# A nanobody against a SnoaL-like protein

The target is a SnoaL-like domain-containing protein from an unclassified Phenylobacterium.

Target sequence: MSTATLQVPSAQAAMKAAFDRYHVGWETRDAARIASLHSIDSVFLLHDGSPAVVGRENIRRHVEGLFETYPGLAFEPAHRTLFGDGRWVFDYTMVLGSADKKARVKMVDVVDVNAAGEVTRKEVFLDPAEAQAALAGAGLA

Starting nanobody (numbered sequentially, like the target): QVQLVESGGGLVQAGGSLRLSCAASGFTFSIKVMAWYRQAPGKEREWVAAIRADSGSTKYADSVKGRFTISRDNAKNTVYLQMNSLKPEDTAVYYCYVPQLLGYWGQGTQVTVSA

Predicted complex (target, then binder):
Amino acid sequence: MSTATLQVPSAQAAMKAAFDRYHVGWETRDAARIASLHSIDSVFLLHDGSPAVVGRENIRRHVEGLFETYPGLAFEPAHRTLFGDGRWVFDYTMVLGSADKKARVKMVDVVDVNAAGEVTRKEVFLDPAEAQAALAGAGLA
Amino acid sequence: QVQLVESGGGLVQAGGSLRLSCAASGFTFSIKVMAWYRQAPGKEREWVAAIRADSGSTKYADSVKGRFTISRDNAKNTVYLQMNSLKPEDTAVYYCYVPQLLGYWGQGTQVTVSA
């Protein structure tokens, strides 16, 4: 069997492309671009007991608020990401604050993507006690 | 711990006005963006307005532009929502919110606008 003919399944390749495209907005801190890649009735849910943010416009305003609250928001380059059919799982560290006072928050996103390449549901998982301690240590609580 | 306490809701006739307040504690209010959301019966929470900490600049949902005004008093750790020309479709529980990781929601205050 020749490994030269083995190809990445098109669903996984499409999901990686959607992931890369989606994260441009997070890297450039462009809430409008991020929201435009969510479906009109998309759901954004942080698993800390808060209600979901539903709808593209509500998500845009929520993300705008996050970028305004955390001007230094970035991701560490190291991550573990799985690309499935209609879904990615993104295991990463978000960095908040300045060079002198950084909070590092470990997160996992489970993200559903429709056939048009739009995020229809993004669930963010974190340990709230660890996140609170990191934010407090960086003066961001 | 963070606390957000909304007040000022009530029953009002269409065309009337209400002023909501949100008293905040447990964080550095003067450096945080503050927002109002609302939730009508059977609907999802929807964003209404936000006010920046540093510039005091404001943004509004299209459905409330020209009728609602968000403001803040950093000395009192309080954000306000002045609601004028109220309509029955403004009936909702209004929530104060801090857009941050582990964001905090108030318990809400009911606004009911009768025809």

All structures and changes in binding described here are predictions, not measurements.

## The CDR1 and CDR2 loops

The first variant combines F29S in CDR1 with A53M and D54E in CDR2. None of the original residues makes steady contact with the target. The modelled interface improves, and the variant becomes the working design. Ser29 packs against target Leu140 and forms a backbone hydrogen bond with target Ala141, while Met53 and Glu54 make no lasting contact. Elsewhere, binder Tyr104 gains a hydrogen bond to target Gln132, though binder Lys32 and Gln100 lose contacts. A small residue at 29 may let CDR1 settle against the target's C-terminus, but the mutations are not tested separately.

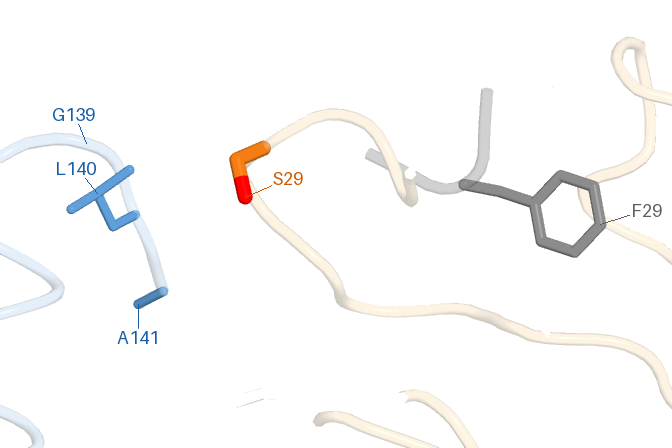
F29S near target Gly139, Leu140 and Ala141, with the old binder laid onto the new pose (old side chain gray, new one orange, target residues blue). In every panel, a dashed line is a polar contact in that particular model; some don't hold up in repeat predictions, and the text doesn't count them.

## The binder's face toward target Thr69 and Tyr70

Q100V replaces a CDR3 glutamine that only grazes target Leu66, Thr69, Tyr70 and Leu140. The modelled interface is essentially unchanged, so the working design stays. Valine also makes only glancing contact, which suggests that this side chain contributes little.

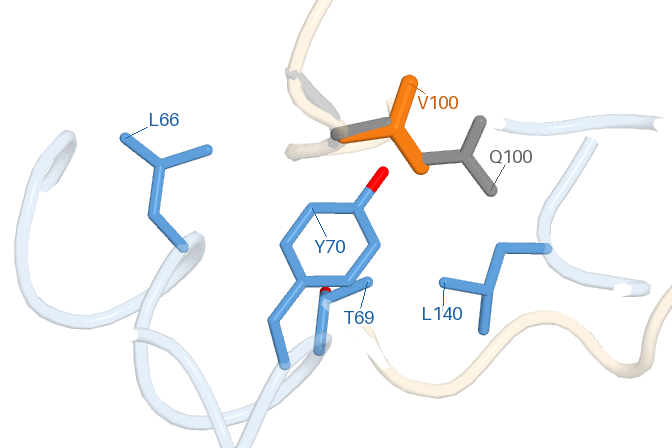
Q100V beside target Leu66, Thr69, Tyr70 and Leu140.

Next door, L101F changes a leucine that packs against target Tyr70, Leu96, Val105 and Leu135 and hydrogen-bonds to Tyr70 through its backbone. This variant is far less likely to bind, by the model. Phenylalanine keeps the hydrogen bond and the packing on Tyr70 and Leu96, but trades Val105 and Leu135 for target Leu66, Met94 and Met107. Both side chains are hydrophobic, so the likely problem is shape: a broad, rigid ring may suit this pocket less well than a branched chain.

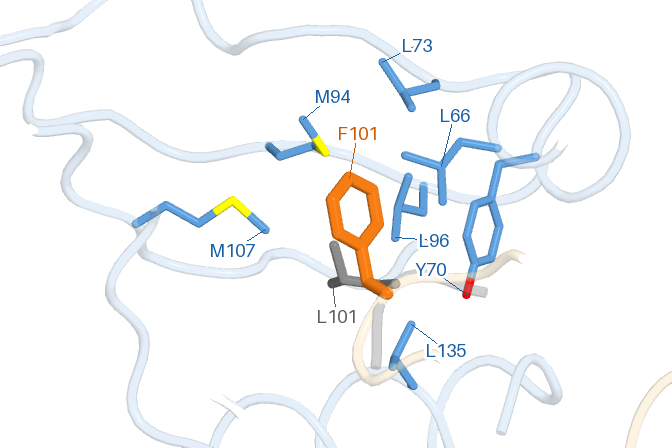
L101F among target Leu66, Tyr70, Met94, Leu96, Met107 and Leu135.

In CDR1, K32S shortens a lysine that rests on target Thr69. The modelled interface deteriorates. Serine only brushes target Glu68 and Thr69, probably because it lacks the reach of lysine's long stem. The positive charge may also have helped near Glu68.

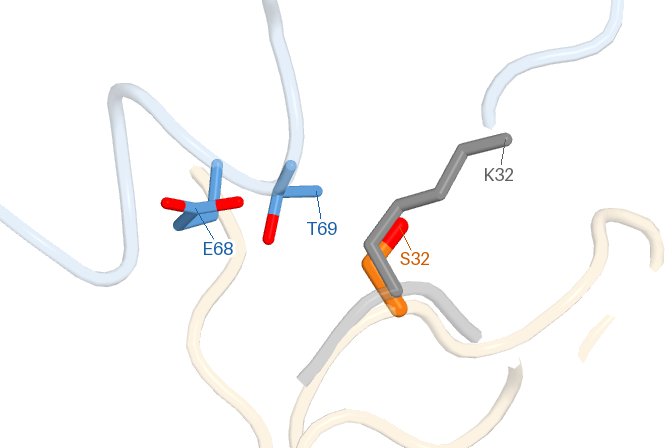
K32S next to target Glu68 and Thr69.

## Around target Gln132 and the C-terminus

L102E and Y104F come together in CDR3. Leu102 packs against target Asp48, Leu126, Ala131 and Gln132, and Tyr104 hydrogen-bonds to that same glutamine. The variant is much less likely to bind, by the model, and has no reliable docked position from which to read contacts. Glutamate would put a negative charge beside Asp48 and on a partly nonpolar surface, but this variant alone cannot separate that cost from the loss of the tyrosine hydroxyl.

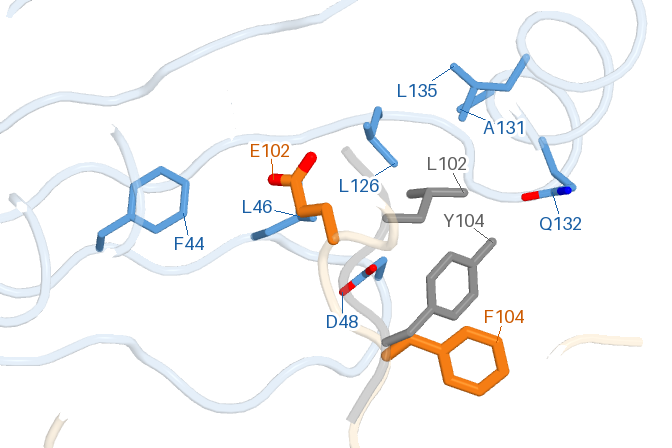
L102E and Y104F laid onto the earlier design's pose, near target Asp48, Leu126, Ala131 and Gln132.

Another variant pairs S29E with L101F. Ser29 lies against target Leu140 and bonds to Ala141, while Leu101 occupies the pocket by target Tyr70. The modelled interface deteriorates sharply. Glu29 packs on target Gly139 instead, and binder Thr28 loses its backbone bond to Ala141. Phe101 again misses target Val105 and Leu135. Since L101F is very costly alone, it could explain the result, leaving the effect of S29E uncertain.

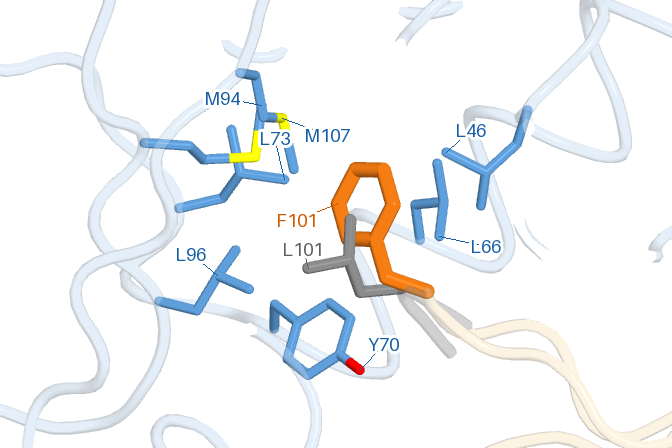
L101F among target Leu46, Leu66, Tyr70, Leu73, Met94, Leu96 and Met107.

Y104F by itself removes the hydroxyl from the tyrosine that bonds to target Gln132. The modelled interface holds level, and the mutation is not adopted. Phe104 has no steady contact, so the hydrogen bond appears dispensable. This points to L102E as the main cause of the earlier pair's decline.

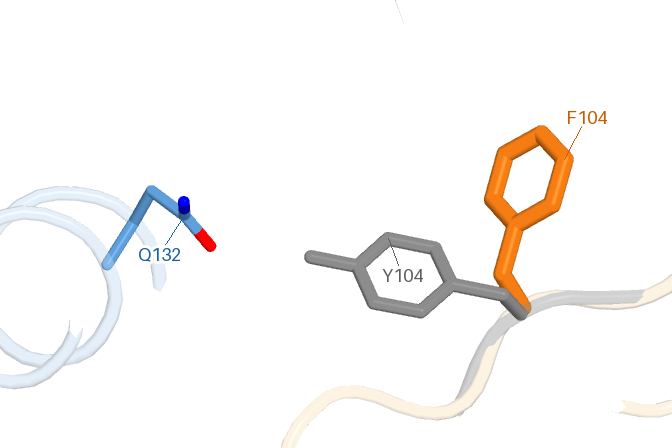
Y104F beside target Gln132.

S29G and L102T shrink the serine at the target's C-terminus and the leucine against target Asp48, Leu126, Ala131 and Gln132. By the model, binding is about as likely as before, and the working design stands. Gly29 loses the packing on target Leu140 but keeps the bond to Ala141, which needs only backbone atoms. Thr102 still packs on Asp48 and Leu126 and now hydrogen-bonds to Gln132. A compact, neutral residue thus seems acceptable at 102, although the two mutations could offset each other.

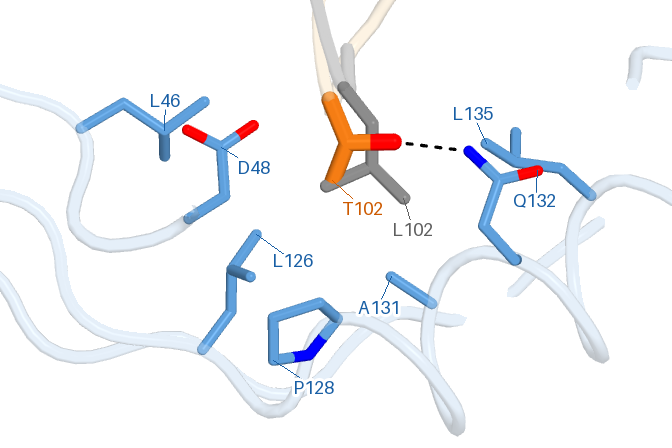
L102T near target Asp48, Leu126, Pro128, Ala131 and Gln132.

## The periphery in CDR2 and CDR1

S55T adds a methyl group to a CDR2 serine with no steady target contact. The variant is more likely to bind, by the model, and takes over as the working design. Thr55 does not engage the target either, so the contacts do not explain the gain.

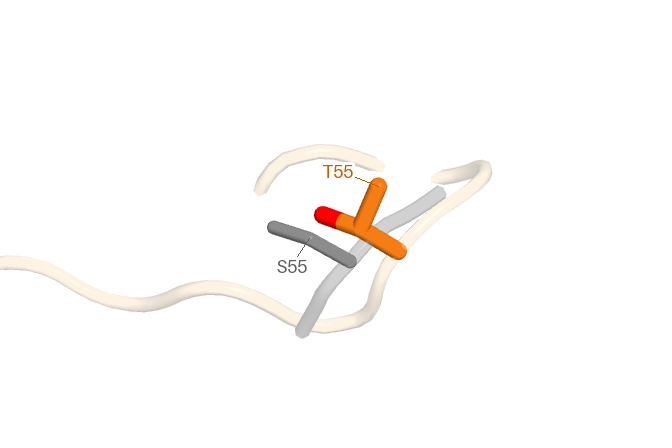
S55T, with no target residue close enough to be drawn.

In CDR1, T28L replaces a threonine that hydrogen-bonds to the backbone of target Ala141. There is no appreciable change in the modelled interface, and Thr28 stays. Leucine packs on target Ala136 and Ala141 and bonds to the latter backbone to backbone, apparently an even exchange.

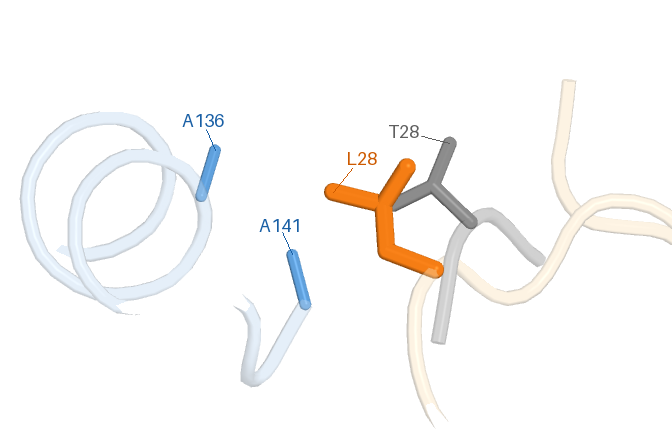
T28L beside target Ala136 and Ala141.

## CDR3 and its neighbouring loops

S29R, L102D and G103Y are introduced together. Ser29 holds target Leu140 and Ala141; Leu102 packs on target Asp48, Leu126, Pro128, Ala131 and Gln132; and Gly103 lightly touches target Asp48 and Ser50. Binding becomes far less likely, by the model, which cannot place the nanobody with confidence. Asp102 may be repelled by Asp48, as suspected for glutamate, but the added bulk at 29 or 103 could also be responsible.

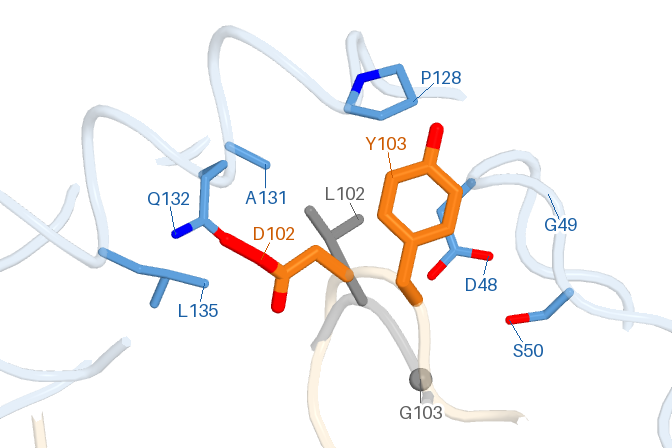
L102D and G103Y near target Asp48, Ser50, Pro128, Ala131 and Gln132.

L102Y puts an aromatic ring in place of that same well-packed leucine. The modelled interface deteriorates. Tyrosine packs on target Asp48 and Ala131 and hydrogen-bonds to target Gln132 and the backbone of Pro128, but loses the packing on Leu126. The new bonds seem not to make up for a poorer fit.

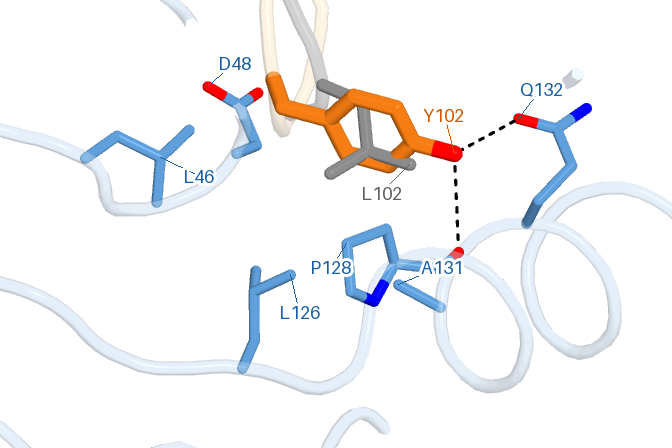
L102Y near target Asp48, Leu126, Pro128, Ala131 and Gln132.

P99Y is combined with L101S. Pro99 sits on target Gly65 and bonds through its backbone to target Thr69, while Leu101 packs on target Tyr70, Leu96, Val105 and Met107. A large deterioration of the modelled interface follows. Tyr99 spreads over target His62, Gly65, Leu66 and Thr69 without the hydrogen bond, and Ser101 has no steady contact. Binder Leu102 also slips off target Asp48 and Leu126. Emptying the hydrophobic pocket is probably costly, though either mutation could have displaced the loop.

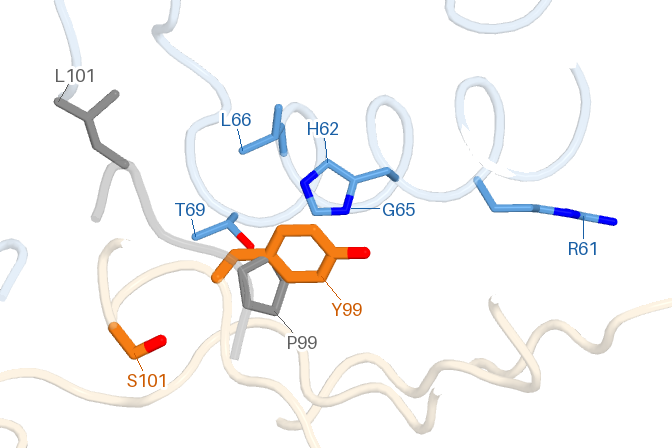
P99Y and L101S near target His62, Gly65, Leu66 and Thr69, with the old binder laid onto the new pose.

P99L changes only the proline over target Gly65. By the model, this variant is much less likely to bind. Leucine keeps the bond to target Thr69 and packs on target His62, Gly65 and Leu66. However, binder Arg45 loses its backbone bond to target Asn58, as it did with Tyr99, and binder Lys59 loses its salt bridge to target Glu68. Proline probably both shapes CDR3 and fits close to the helix at Gly65, where a larger side chain may push the partners out of alignment.

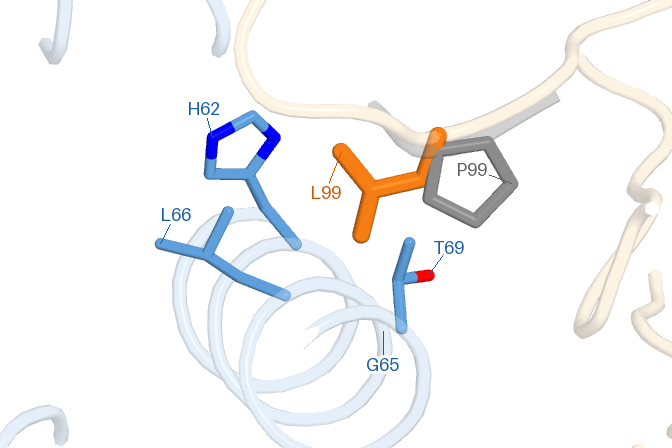
P99L against target His62, Gly65, Leu66 and Thr69.

L102F returns to the leucine lying between target Asp48, Leu126 and the helix at Pro128 to Gln132. The modelled interface deteriorates greatly. Phenylalanine keeps all of leucine's partners and adds target Leu135, while the salt bridge from binder Lys59 to target Glu68 disappears. The local contacts do not explain so large a decline. The ring may be too bulky, a cost that tyrosine's hydrogen bonds could partly offset.

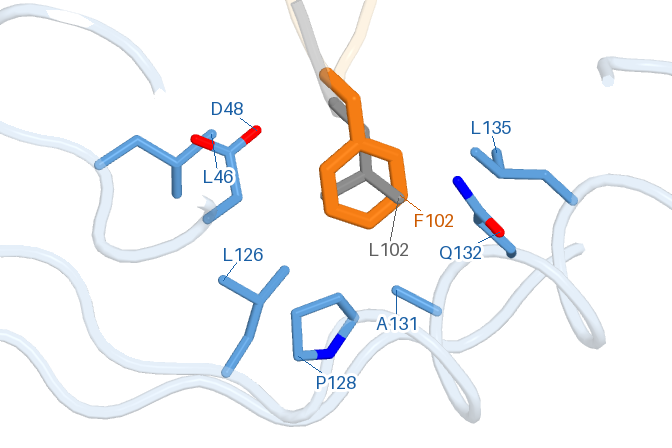
L102F among target Asp48, Leu126, Pro128, Ala131, Gln132 and Leu135.

L102R places a positive charge at the same site, where leucine touches both target Asp48 and its nonpolar neighbours. The variant is far less likely to bind, by the model. Arginine packs only on Asp48, with no salt bridge, and binder Leu101 loses its packing on target Leu96. A snug fit appears to matter more here than a complementary charge.

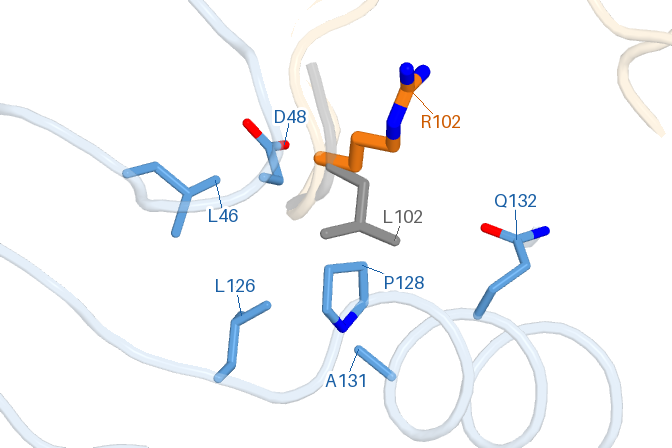
L102R near target Asp48, Leu126, Pro128, Ala131 and Gln132.

V33P, Y97D and Q100L all face one stretch of the target. Val33 packs on target Glu68, Tyr97 hydrogen-bonds to target His62, and Gln100 skims target Thr69, Tyr70 and nearby residues. The modelled interface deteriorates severely, leaving no dependable binding geometry. Proline could distort the binder's backbone, and aspartate may be too short to replace tyrosine. The earlier tolerance of Val100 makes Q100L a weaker suspect, but no single cause is established.

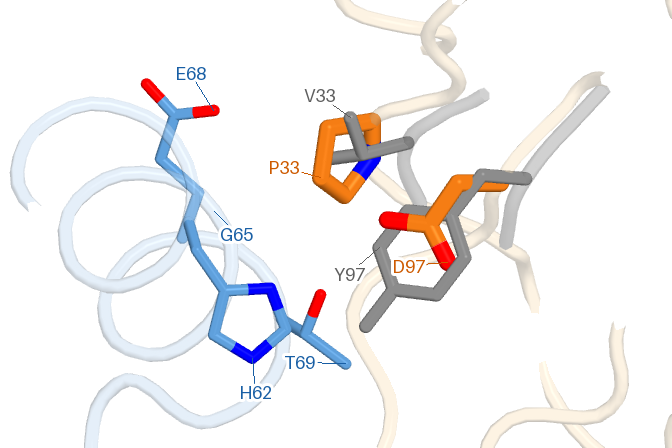
V33P and Y97D near target His62, Gly65, Glu68 and Thr69.

R52N in CDR2 accompanies G103S in CDR3. In the working design, Arg52 only grazes target Glu68, and Gly103 is in faint contact with target Asp48 and Ser50. The modelled interface improves, and both mutations enter the working design. Asn52 remains marginal, while Ser103 forms a backbone hydrogen bond to Asp48. Serine is less flexible than glycine and may steady the loop for this bond, although a contribution from R52N cannot be excluded.

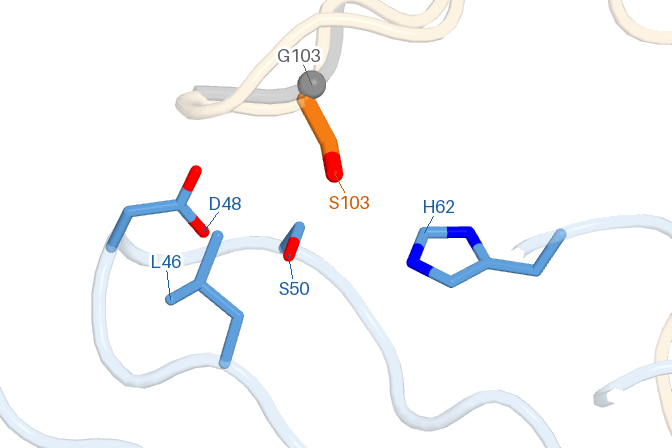
G103S near target Leu46, Asp48, Ser50 and His62.

## What the target asks of a binder

The best design overall carries F29S, R52N, A53M, D54E, S55T and G103S. By the model, it is far more likely to bind than the starting nanobody, and its interface is predicted with confidence.

Final sequence: QVQLVESGGGLVQAGGSLRLSCAASGFTSSIKVMAWYRQAPGKEREWVAAINMETGSTKYADSVKGRFTISRDNAKNTVYLQMNSLKPEDTAVYYCYVPQLLSYWGQGTQVTVSA

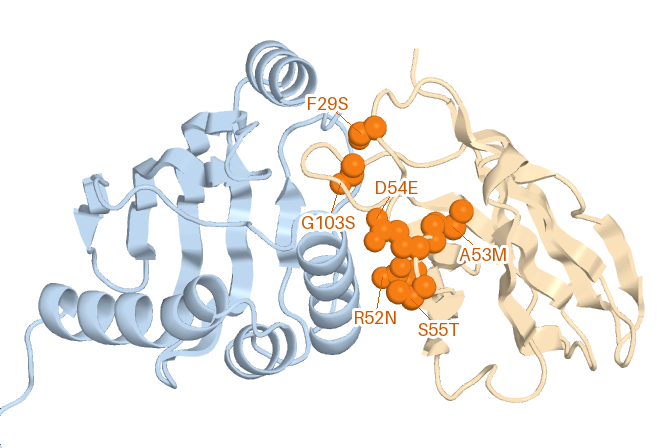
The whole final complex, with the target pale blue, the binder pale orange and the side chains that differ from the start as orange spheres.

The predictions favor a closely fitting CDR3: proline at 99 over target Gly65, leucine at 101 in the hydrophobic pocket by target Tyr70, Leu96, Val105 and Met107, and a compact, uncharged residue at 102 between target Asp48 and Leu126. Leucine suits 102, and threonine may serve. Serine at 103, bonded to Asp48, is part of the best combination.

In CDR1, they favor the long Lys32 against target Thr69 and a small residue at 29 whose backbone can meet target Ala141. Binder Val33 and Tyr97 are worth keeping, though neither is tested alone. Framework contacts with target Pro51, Val54, Asn58 and Arg61, and the salt bridge from binder Lys59 to target Glu64, remain in the final model but are not probed directly. Binder positions 28, 100 and 104 tolerate the single substitutions tried.

The predictions disfavor larger residues at 99, phenylalanine at 101, and aromatic or charged residues at 102. At these positions, touching more of the target is no substitute for matching its shape.